# A nanobody against a putative carboxylate synthase

The target was a putative 2-succinyl-6-hydroxy-2,4-cyclohexadiene-1-carboxylate synthase from Eubacteriales. Its site was largely helical, mixing aromatic and charged side chains beside a short loop.

Target sequence: MFITIDNIRYAVVTRGTGPPMLCLHGFAENFSTWDFIHLEHCQMVLVDLIGHGHSDKPESLAPYRVSAIIGQLHKLMQLLGHQKYALMGYSMGGRLALAYTLAYPQEITRLVLESSSYGECDTQNRARRRNHDVWLAKAILVNGIEWFNGYWSGLDLFTSQQNLPHNIRDKISERRLLNLPHALANTLLGNGQGNFPCLQEQITHLSVPVLYINGEYDDKYRNIGAEFAQLNPGIRRETIRDAGHNNHIEKPHLFNEVVNNWLLY

Starting nanobody: QVQLQESGGGLVQPGGSLRLSCAASGFTLRNYFMSWVRQAPGEGREWVSSIAPFDDDGYYADSVKGRFTIARDNVKNTLYLLMDSLKSDDTAVYYCARETYLSGFDSWGQGTQVTVSS

In silico complex, binder last:
């Protein structure tokens, strides 16, 4: 179905029955990233984020900013009639899910973060990340989406995906190739890691139950998961064996088991 | 195995120039963001400059813009930092570092000392 919020049209699919869970995909993905995930006693609310999938891809930058995205997703959940719900996010979607939960803690029953960060808190590191985001945005605009597909799939975080069946690797590539260069560029400039706020202090006071999931081969995000738990000892951590950065595609059965078990508490 | 080795440091007068080199082995330098990072006595590490993968786009900290130039030689697999108009505040150990887009600095050289003194 399509839902329009402040002149931005969002593609949304619901799957399953029970308490709702809003699910946010990663950069250059769409809600089909969740195709192998089936949560028991849960209605998954799958959204294509702004600039992705079948959702609108405005030319202006302002709607791609973190606060704008979060406000629109909140209005979307209100329009759907959801007052209390779980939230799950992968990578970019996880950063947005964390920021969303901090903005609307009374509405979030549980938070699932997959391979996600809380922002870059060192000032020089943030500036450097911003420079990288600006470079990549320009490179996508200049070289096009096929170049981006090759570049992105070659990043160290995705090395384990080479072990996936050919048909799954093809689906990942096909999904990426459907993106528009200007929309990916605006996403990086609006809410890339260099433009995402440092949320470190807010995590220490977070009362929402949180599950943090990382892949065994994803050393960076395993370490970030340890940082989350140090900041807030109530945060539960799970590592998916034999998985890299994208756990829900690489090991969907283990991912389903971990999330289903945690949601039943 | 990934190795980074800096050279070209030394003592120079204010207003002088130096060229630092960083020889890379075990990987193709042009495929990564490569950075210069410096550490003055008693201070933390300060990012100086980076060069983007596949092209010659250079990025600079405000403290060095217009005075320093980052470059690479893809045939020699070597990174350079051309430093002009040196100031006493530029005195530091200069490190070459490799960076992946999503993972941050994953490899460092041993550093080369630059001393700017009259």
């Amino acid at each position: 179905m399509f839902i329009t919020i402040d002149n931005i049209r969002y593609a949304v699919v619901t799957r399953g029955t029970g308490p709702p869970m809003l699910c946010l995909h990663g950069f250059a993905e769409n809600f089909s990233t969740w195709d192998f995930i089936h949560l028991e006693h849960c209605q998954m609310v799958l959204v294509d984020l702004i600039g992705h999938g079948h959702s609108d891809k405005p030319e202006s930058l302002a709607p791609y900013r973190v606060s704008a995205i979060i406000g629109q997703l909140h209005k979307l959940m209100q329009l759907l009639g959801h007052q209390k719900y779980a939230l799950m996010g992968y990578s970019m979607g996880g950063r947005l899910a964390l920021a969303y939960t901090l903005a609307y803690p009374q509405e979030i029953t549980r938070l699932v973060l997959e391979s996600s960060s809380y922002g870059e808190c060192d000032t020089q590191n943030r500036a450097r990340r911003r420079n990288h985001d600006v470079w990549l945005a320009k490179a996508i605009l200049v070289n096009g989406i096929e170049w981006f597909n090759g570049y992105w799939s070659g990043l160290d975080l995705f090395t384990s995906q080479q072990n996936l069946p050919h048909n799954i690797r093809d689906k990942i590539s096909e999904r990426r190739l459907l993106n528009l260069p200007h929309a990916l560029a605006n996403t990086l400039l609006g809410n890339g890691q260099g433009n995402f706020p440092c949320l470190q202090e807010q995590i220490t006071h977070l009362s929402v139950p949180v599950l943090y999931i990382n892949g065994e081969y994803d050393d960076k995000y395993r370490n970030i998961g340890a940082e989350f738990a140090q900041l807030n000892p109530g945060i539960r951590r799970e590592t998916i064996r034999d998985a890299g950065h994208n756990n829900h595609i690489e090991k969907p059965h283990l991912f389903n088991e971990v999330v289903n078990n945690w949601l039943l508490y | 195995q990934v190795q980074l080795q800096e050279s070209g440091g030394g003592l120079v007068q204010p207003g002088g120039s130096l060229r630092l080199s960083c020889a890379a082995s075990g990987f193709t330098l042009r495929n990564y963001f490569m950075s210069w990072v410096r550490q003055a006595p008693g201070e933390g590490r300060e990012w100086v400059s980076s060069i983007a993968p596949f092209d010659d786009d250079g990025y600079y900290a405000d403290s060095v813009k217009g005075r320093f130039t980052i470059a690479r030689d893809n045939v020699k697999n070597t990174l350079y930092l051309l430093m002009d108009s040196l100031k006493s505040d530029d005195t530091a150990v200069y490190y070459c570092a490799r960076e992946t887009y999503l993972s941050g600095f994953d490899s460092w050289g041993q550093g080369t000392q630059v001393t700017v003194s009259s």

The structures and effects described here were predicted by a structural model and remain unverified by experiment. Each step tested one mutation against the parent, the best design up to that point. Numbering is sequential along each chain rather than by an antibody scheme, and every residue numbered above 118 belongs to the target.

## 1. F33L

F33, in the binder's CDR1, rested against target H132 and W135. The bottom line on F33L was poorer predicted binding, and the parent was kept.

Leucine still reached H132 but lost W135. A smaller aliphatic side chain probably could not cover both target rings.

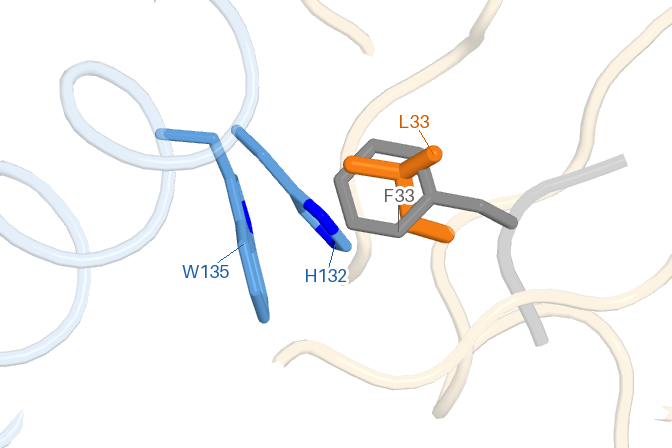
F33L beside target H132 and W135, with the old side chain gray, the new one orange and target residues blue. These views use one predicted model apiece and draw its polar contacts as dashes; the text goes by what most predictions agree on, which may be fewer bonds.

## 2. F33W

This step replaced the same phenylalanine, lying against H132 and W135, with tryptophan. In the model, F33W behaved as an improved binder and became the parent.

W33 kept both contacts and added target N131. The broader indole likely covered the helix more fully, outweighing binder E99's loss of packing against R128 and of its hydrogen bond to H132.

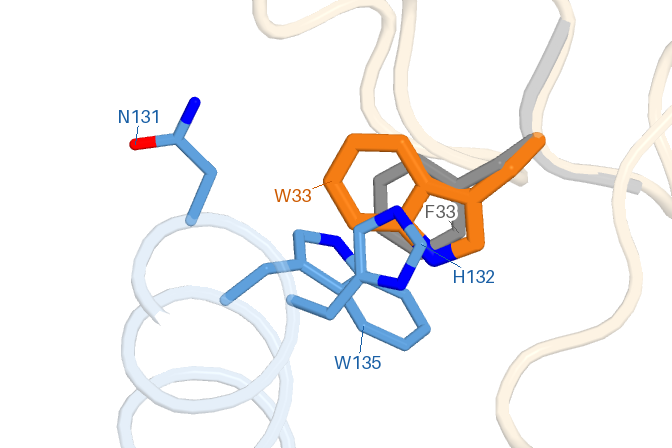
F33W with target N131, H132 and W135.

## 3. S103Q

S103, in CDR3, only grazed target L157 and K220. With S103Q, the binder was predicted to be on par with the parent, so serine stayed.

Glutamine settled against L157, but that contact apparently added little in this setting.

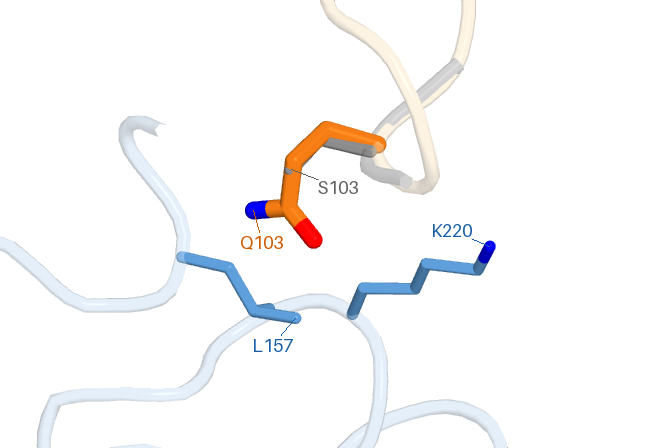
S103Q with target L157 and K220.

## 4. T100Q

T100, also in CDR3, made marginal contact with target D156. The T100Q variant was expected to bind more avidly than the parent and was carried forward.

Q100 lay against L155 and D156 and formed a hydrogen bond to the D156 backbone. Its greater length probably brought a polar group within reach of the loop's main chain.

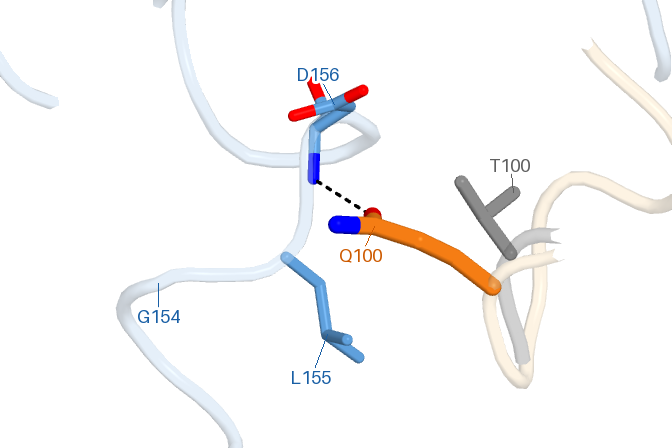
T100Q with target G154, L155 and D156.

## 5. Y101P

Binder Y101 touched target H132, L136 and W152, and made hydrogen bonds to D133 and, through its backbone, to R129. For Y101P, predicted binding was flat, and tyrosine was retained.

Proline touched only L155. Binder E99 regained its hydrogen bond to H132, while Q100 lost its L155 contact and its bond to the D156 backbone. The contacts did not explain why so much could be lost without penalty.

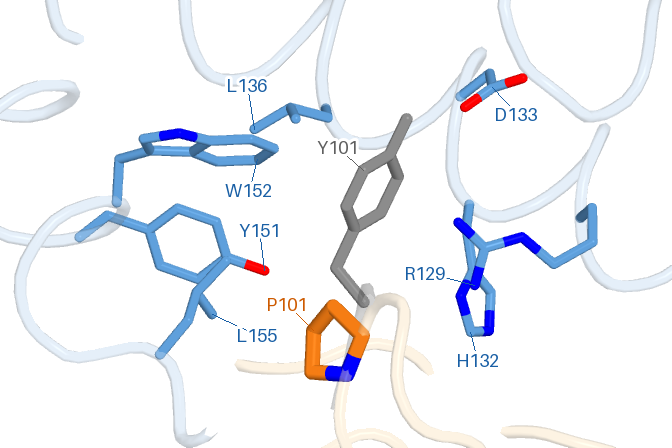
Y101P amid target residues including R129, H132, D133, L136, W152 and L155.

## 6. E99T

Binder E99 formed a salt bridge with target R128 and lay against both R128 and H132. E99T appeared to impair modelled binding severely and was discarded.

The model could not place this variant reliably, so its contacts were unknown. Threonine is shorter and uncharged, which made loss of the salt bridge a plausible cause.

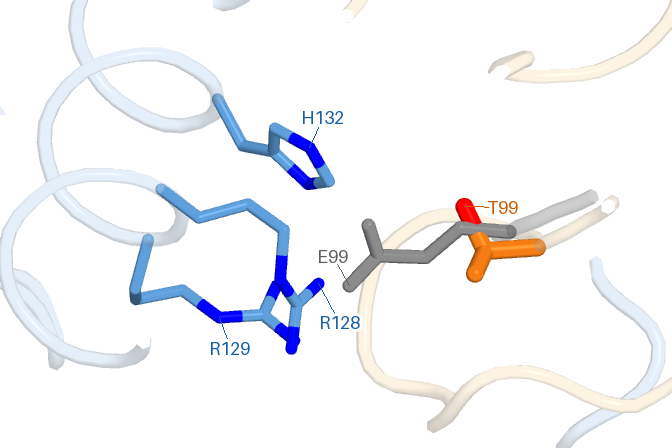
E99T with target R128, R129 and H132.

## 7. D57E

D57, in CDR2, paired with target K138 in a salt bridge. D57E left predicted binding essentially unaffected and was not adopted.

Glutamate preserved the bridge, and binder F54 picked up contact with Y151. The flexible lysine could presumably accommodate an acid of either length.

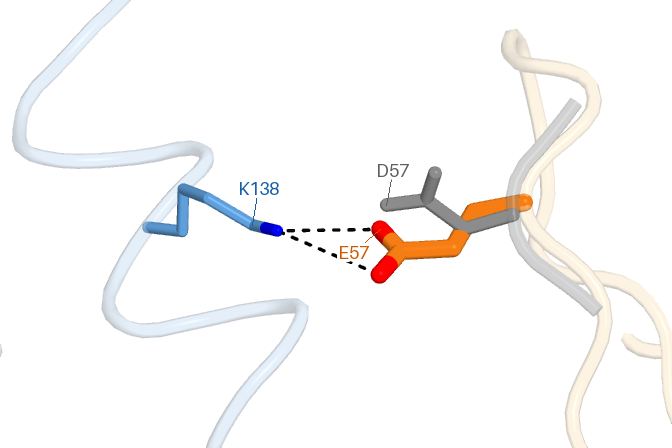
D57E with target K138.

## 8. S103Q

S103 still only brushed target L157 and K220 when S103Q was tried again, now in a parent carrying T100Q. The variant behaved as an improved binder in the model and became the new parent.

Q103 again met L157. This time binder L102 left W152 and L157 for contact with R129 and a backbone hydrogen bond to H132, and F54 gained Y151. Since only T100Q distinguished this parent from that of step 3, the benefit seemed to depend on Q100, perhaps through a shared effect on the shape of CDR3.

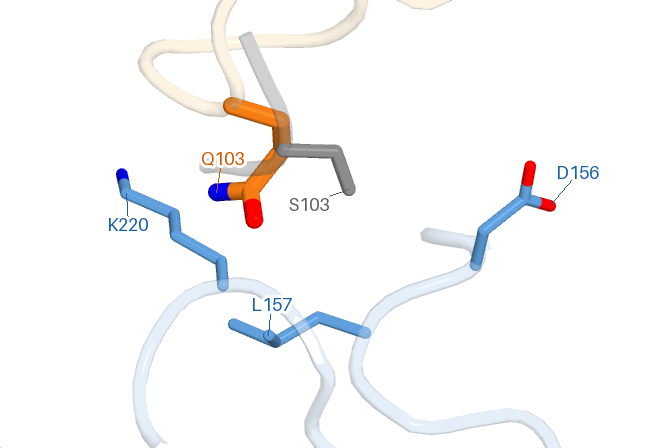
S103Q with target D156, L157 and K220.

## 9. P53H

P53, in CDR2, sat against target W135 and hydrogen-bonded to it through the backbone. P53H gave what was predicted to be a far poorer binder, and proline stayed.

Histidine touched W135 and Y151, but binder F54 lost Y151. Q100 lost L155 and exchanged its bond to the D156 backbone for another to that residue, while Y101 gained R129 and L155. Replacing the rigid proline may have altered CDR2 and shifted the whole interface.

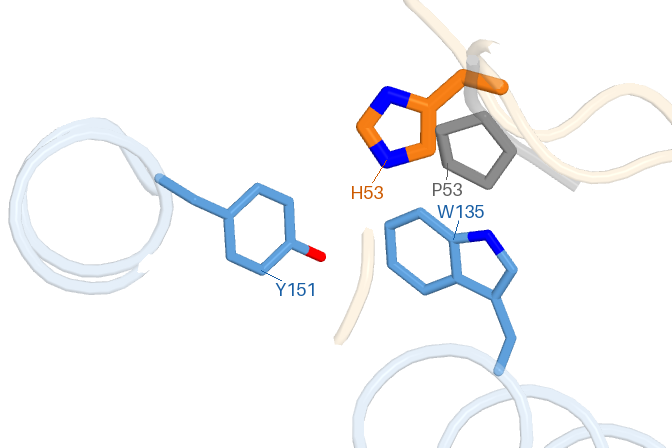
P53H with target W135 and Y151.

## 10. R98G

R98, at the base of CDR3, had no persistent contact with the target. The R98G variant was expected to bind less avidly than the parent and was set aside.

Glycine made no lasting contact either, but binder L102 returned to W152 and L157, giving up R129 and its bond to H132. Arginine probably helped indirectly by supporting the loop's conformation.

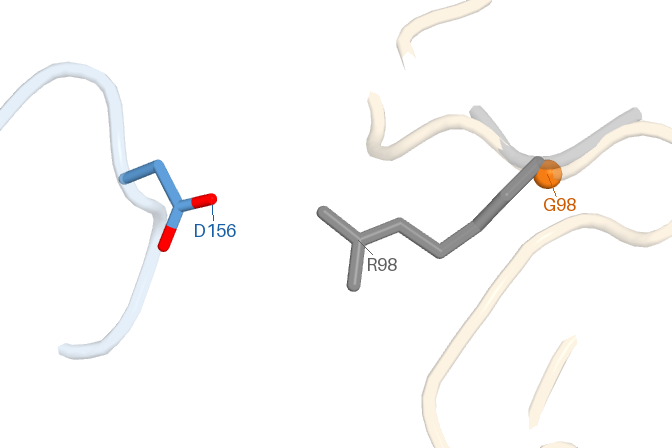
R98G with target D156.

## 11. Q100Y

Binder Q100 lay along target L155 and D156, bonded to the latter's backbone. For Q100Y, predicted binding was sharply down, and the parent stood.

Tyrosine kept only the packing against D156. Binder P53 and L102 lost their backbone bonds to W135 and H132, respectively, and L102 also lost Q193. The bulky ring apparently could not reproduce the amide's fit against the target loop.

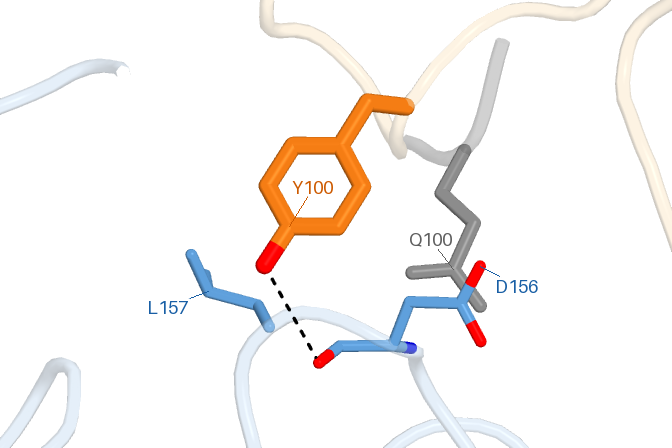
Q100Y with target D156 and L157, the old binder superimposed on the new pose.

## 12. R98W

This mutation put tryptophan in place of binder R98, which had no regular partner on the target. R98W appeared to impair computed binding greatly and was dropped.

Tryptophan merely skimmed D156. L102 slipped back as it had with glycine, and P53 lost its backbone bond to W135. Since both a tiny and a large replacement fared poorly, arginine's charge or shape probably mattered more than bulk.

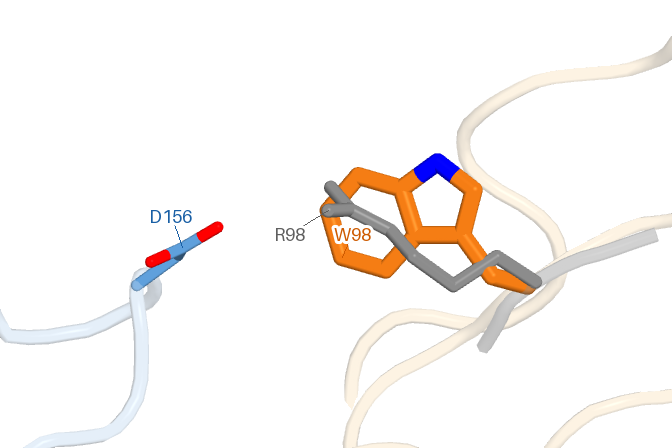
R98W with target D156.

## 13. F54G

F54, in CDR2, nestled among target W135, W147 and Y151. The result for F54G was poorer predicted binding, so phenylalanine was kept.

Glycine had no stable contact, and CDR3 gained some interactions while losing others. Removing the ring from an aromatic cluster was the likeliest cost, possibly compounded by a looser backbone.

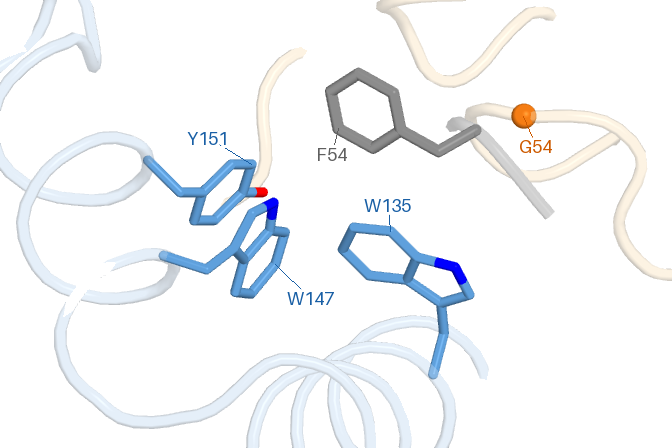
F54G with target W135, W147 and Y151.

## 14. Q100S

Serine next replaced binder Q100, which touched target L155 and D156 and bonded to the D156 backbone. Q100S behaved as a compromised binder in the model and was not retained.

Serine hydrogen-bonded to D156 but lost the packing and the main-chain bond. As with tyrosine, the bonds from binder P53 to W135 and L102 to H132 disappeared. Polarity alone seemed insufficient without glutamine's reach and geometry.

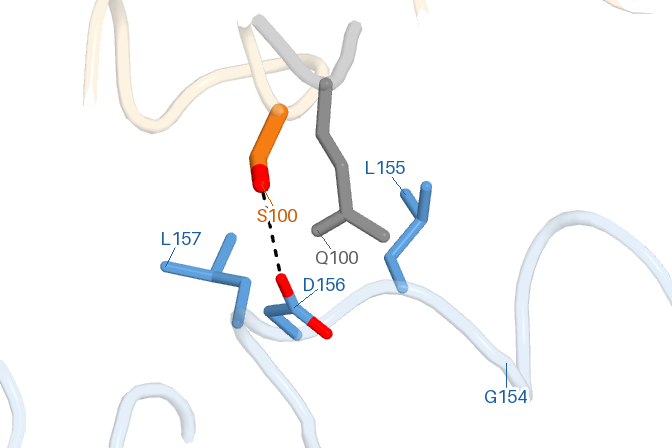
Q100S with target G154, L155, D156 and L157.

## 15. P53I

Binder P53, which engaged target W135 through packing and a backbone hydrogen bond, was changed to isoleucine. With P53I, the binder was predicted to be much poorer than the parent, which stayed in place.

Isoleucine still touched W135, but the hydrogen bond was gone. Binder W33 lost N131, F54 lost Y151 and Q100 lost L155, despite some gains in CDR3. Together with P53H, this suggested that proline's backbone constraint mattered more than hydrophobic contact alone.

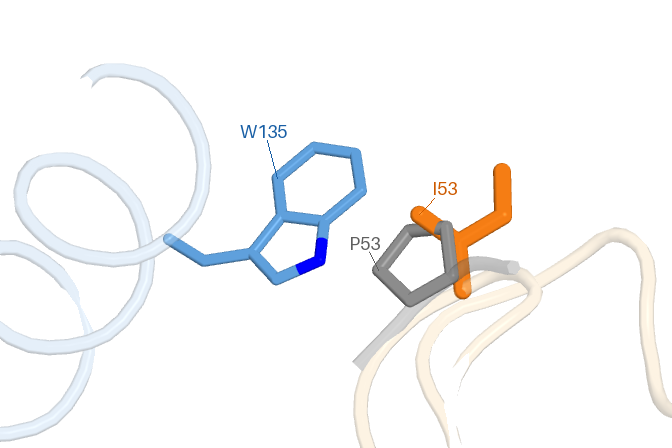
P53I with target W135.

## The final design

The best design was F33W+T100Q+S103Q, reached at step 8. It was predicted to bind far better than the starting nanobody, with a confidently modelled interface.

Final sequence: QVQLQESGGGLVQPGGSLRLSCAASGFTLRNYWMSWVRQAPGEGREWVSSIAPFDDDGYYADSVKGRFTIARDNVKNTLYLLMDSLKSDDTAVYYCAREQYLQGFDSWGQGTQVTVSS

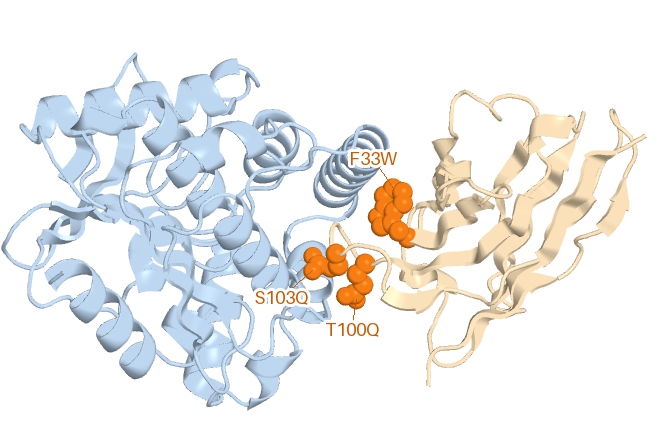
The final complex, with the target pale blue, the binder pale orange and the side chains of F33W+T100Q+S103Q as orange spheres.

## What the target wants from a binder

The predictions favored aromatic side chains around target W135: a broad ring at binder position 33, also spanning N131 and H132, and F54 against W147 and Y151, with proline beside it at 53. They favored keeping acids opposite the basic residues, particularly E99 facing R128, while either aspartate or glutamate served at 57, facing K138.

Along the target loop from L155 to L157, the model preferred glutamine at binder positions 100 and 103, the second helping only once the first was present. Position 101 tolerated proline despite tyrosine's extensive contacts, whereas R98 mattered without any steady contact. On these predictions, the changes to avoid were shrinking the aromatics at 33 and 54, replacing P53 or R98, removing the acid at 99, and exchanging Q100 for a short or aromatic side chain.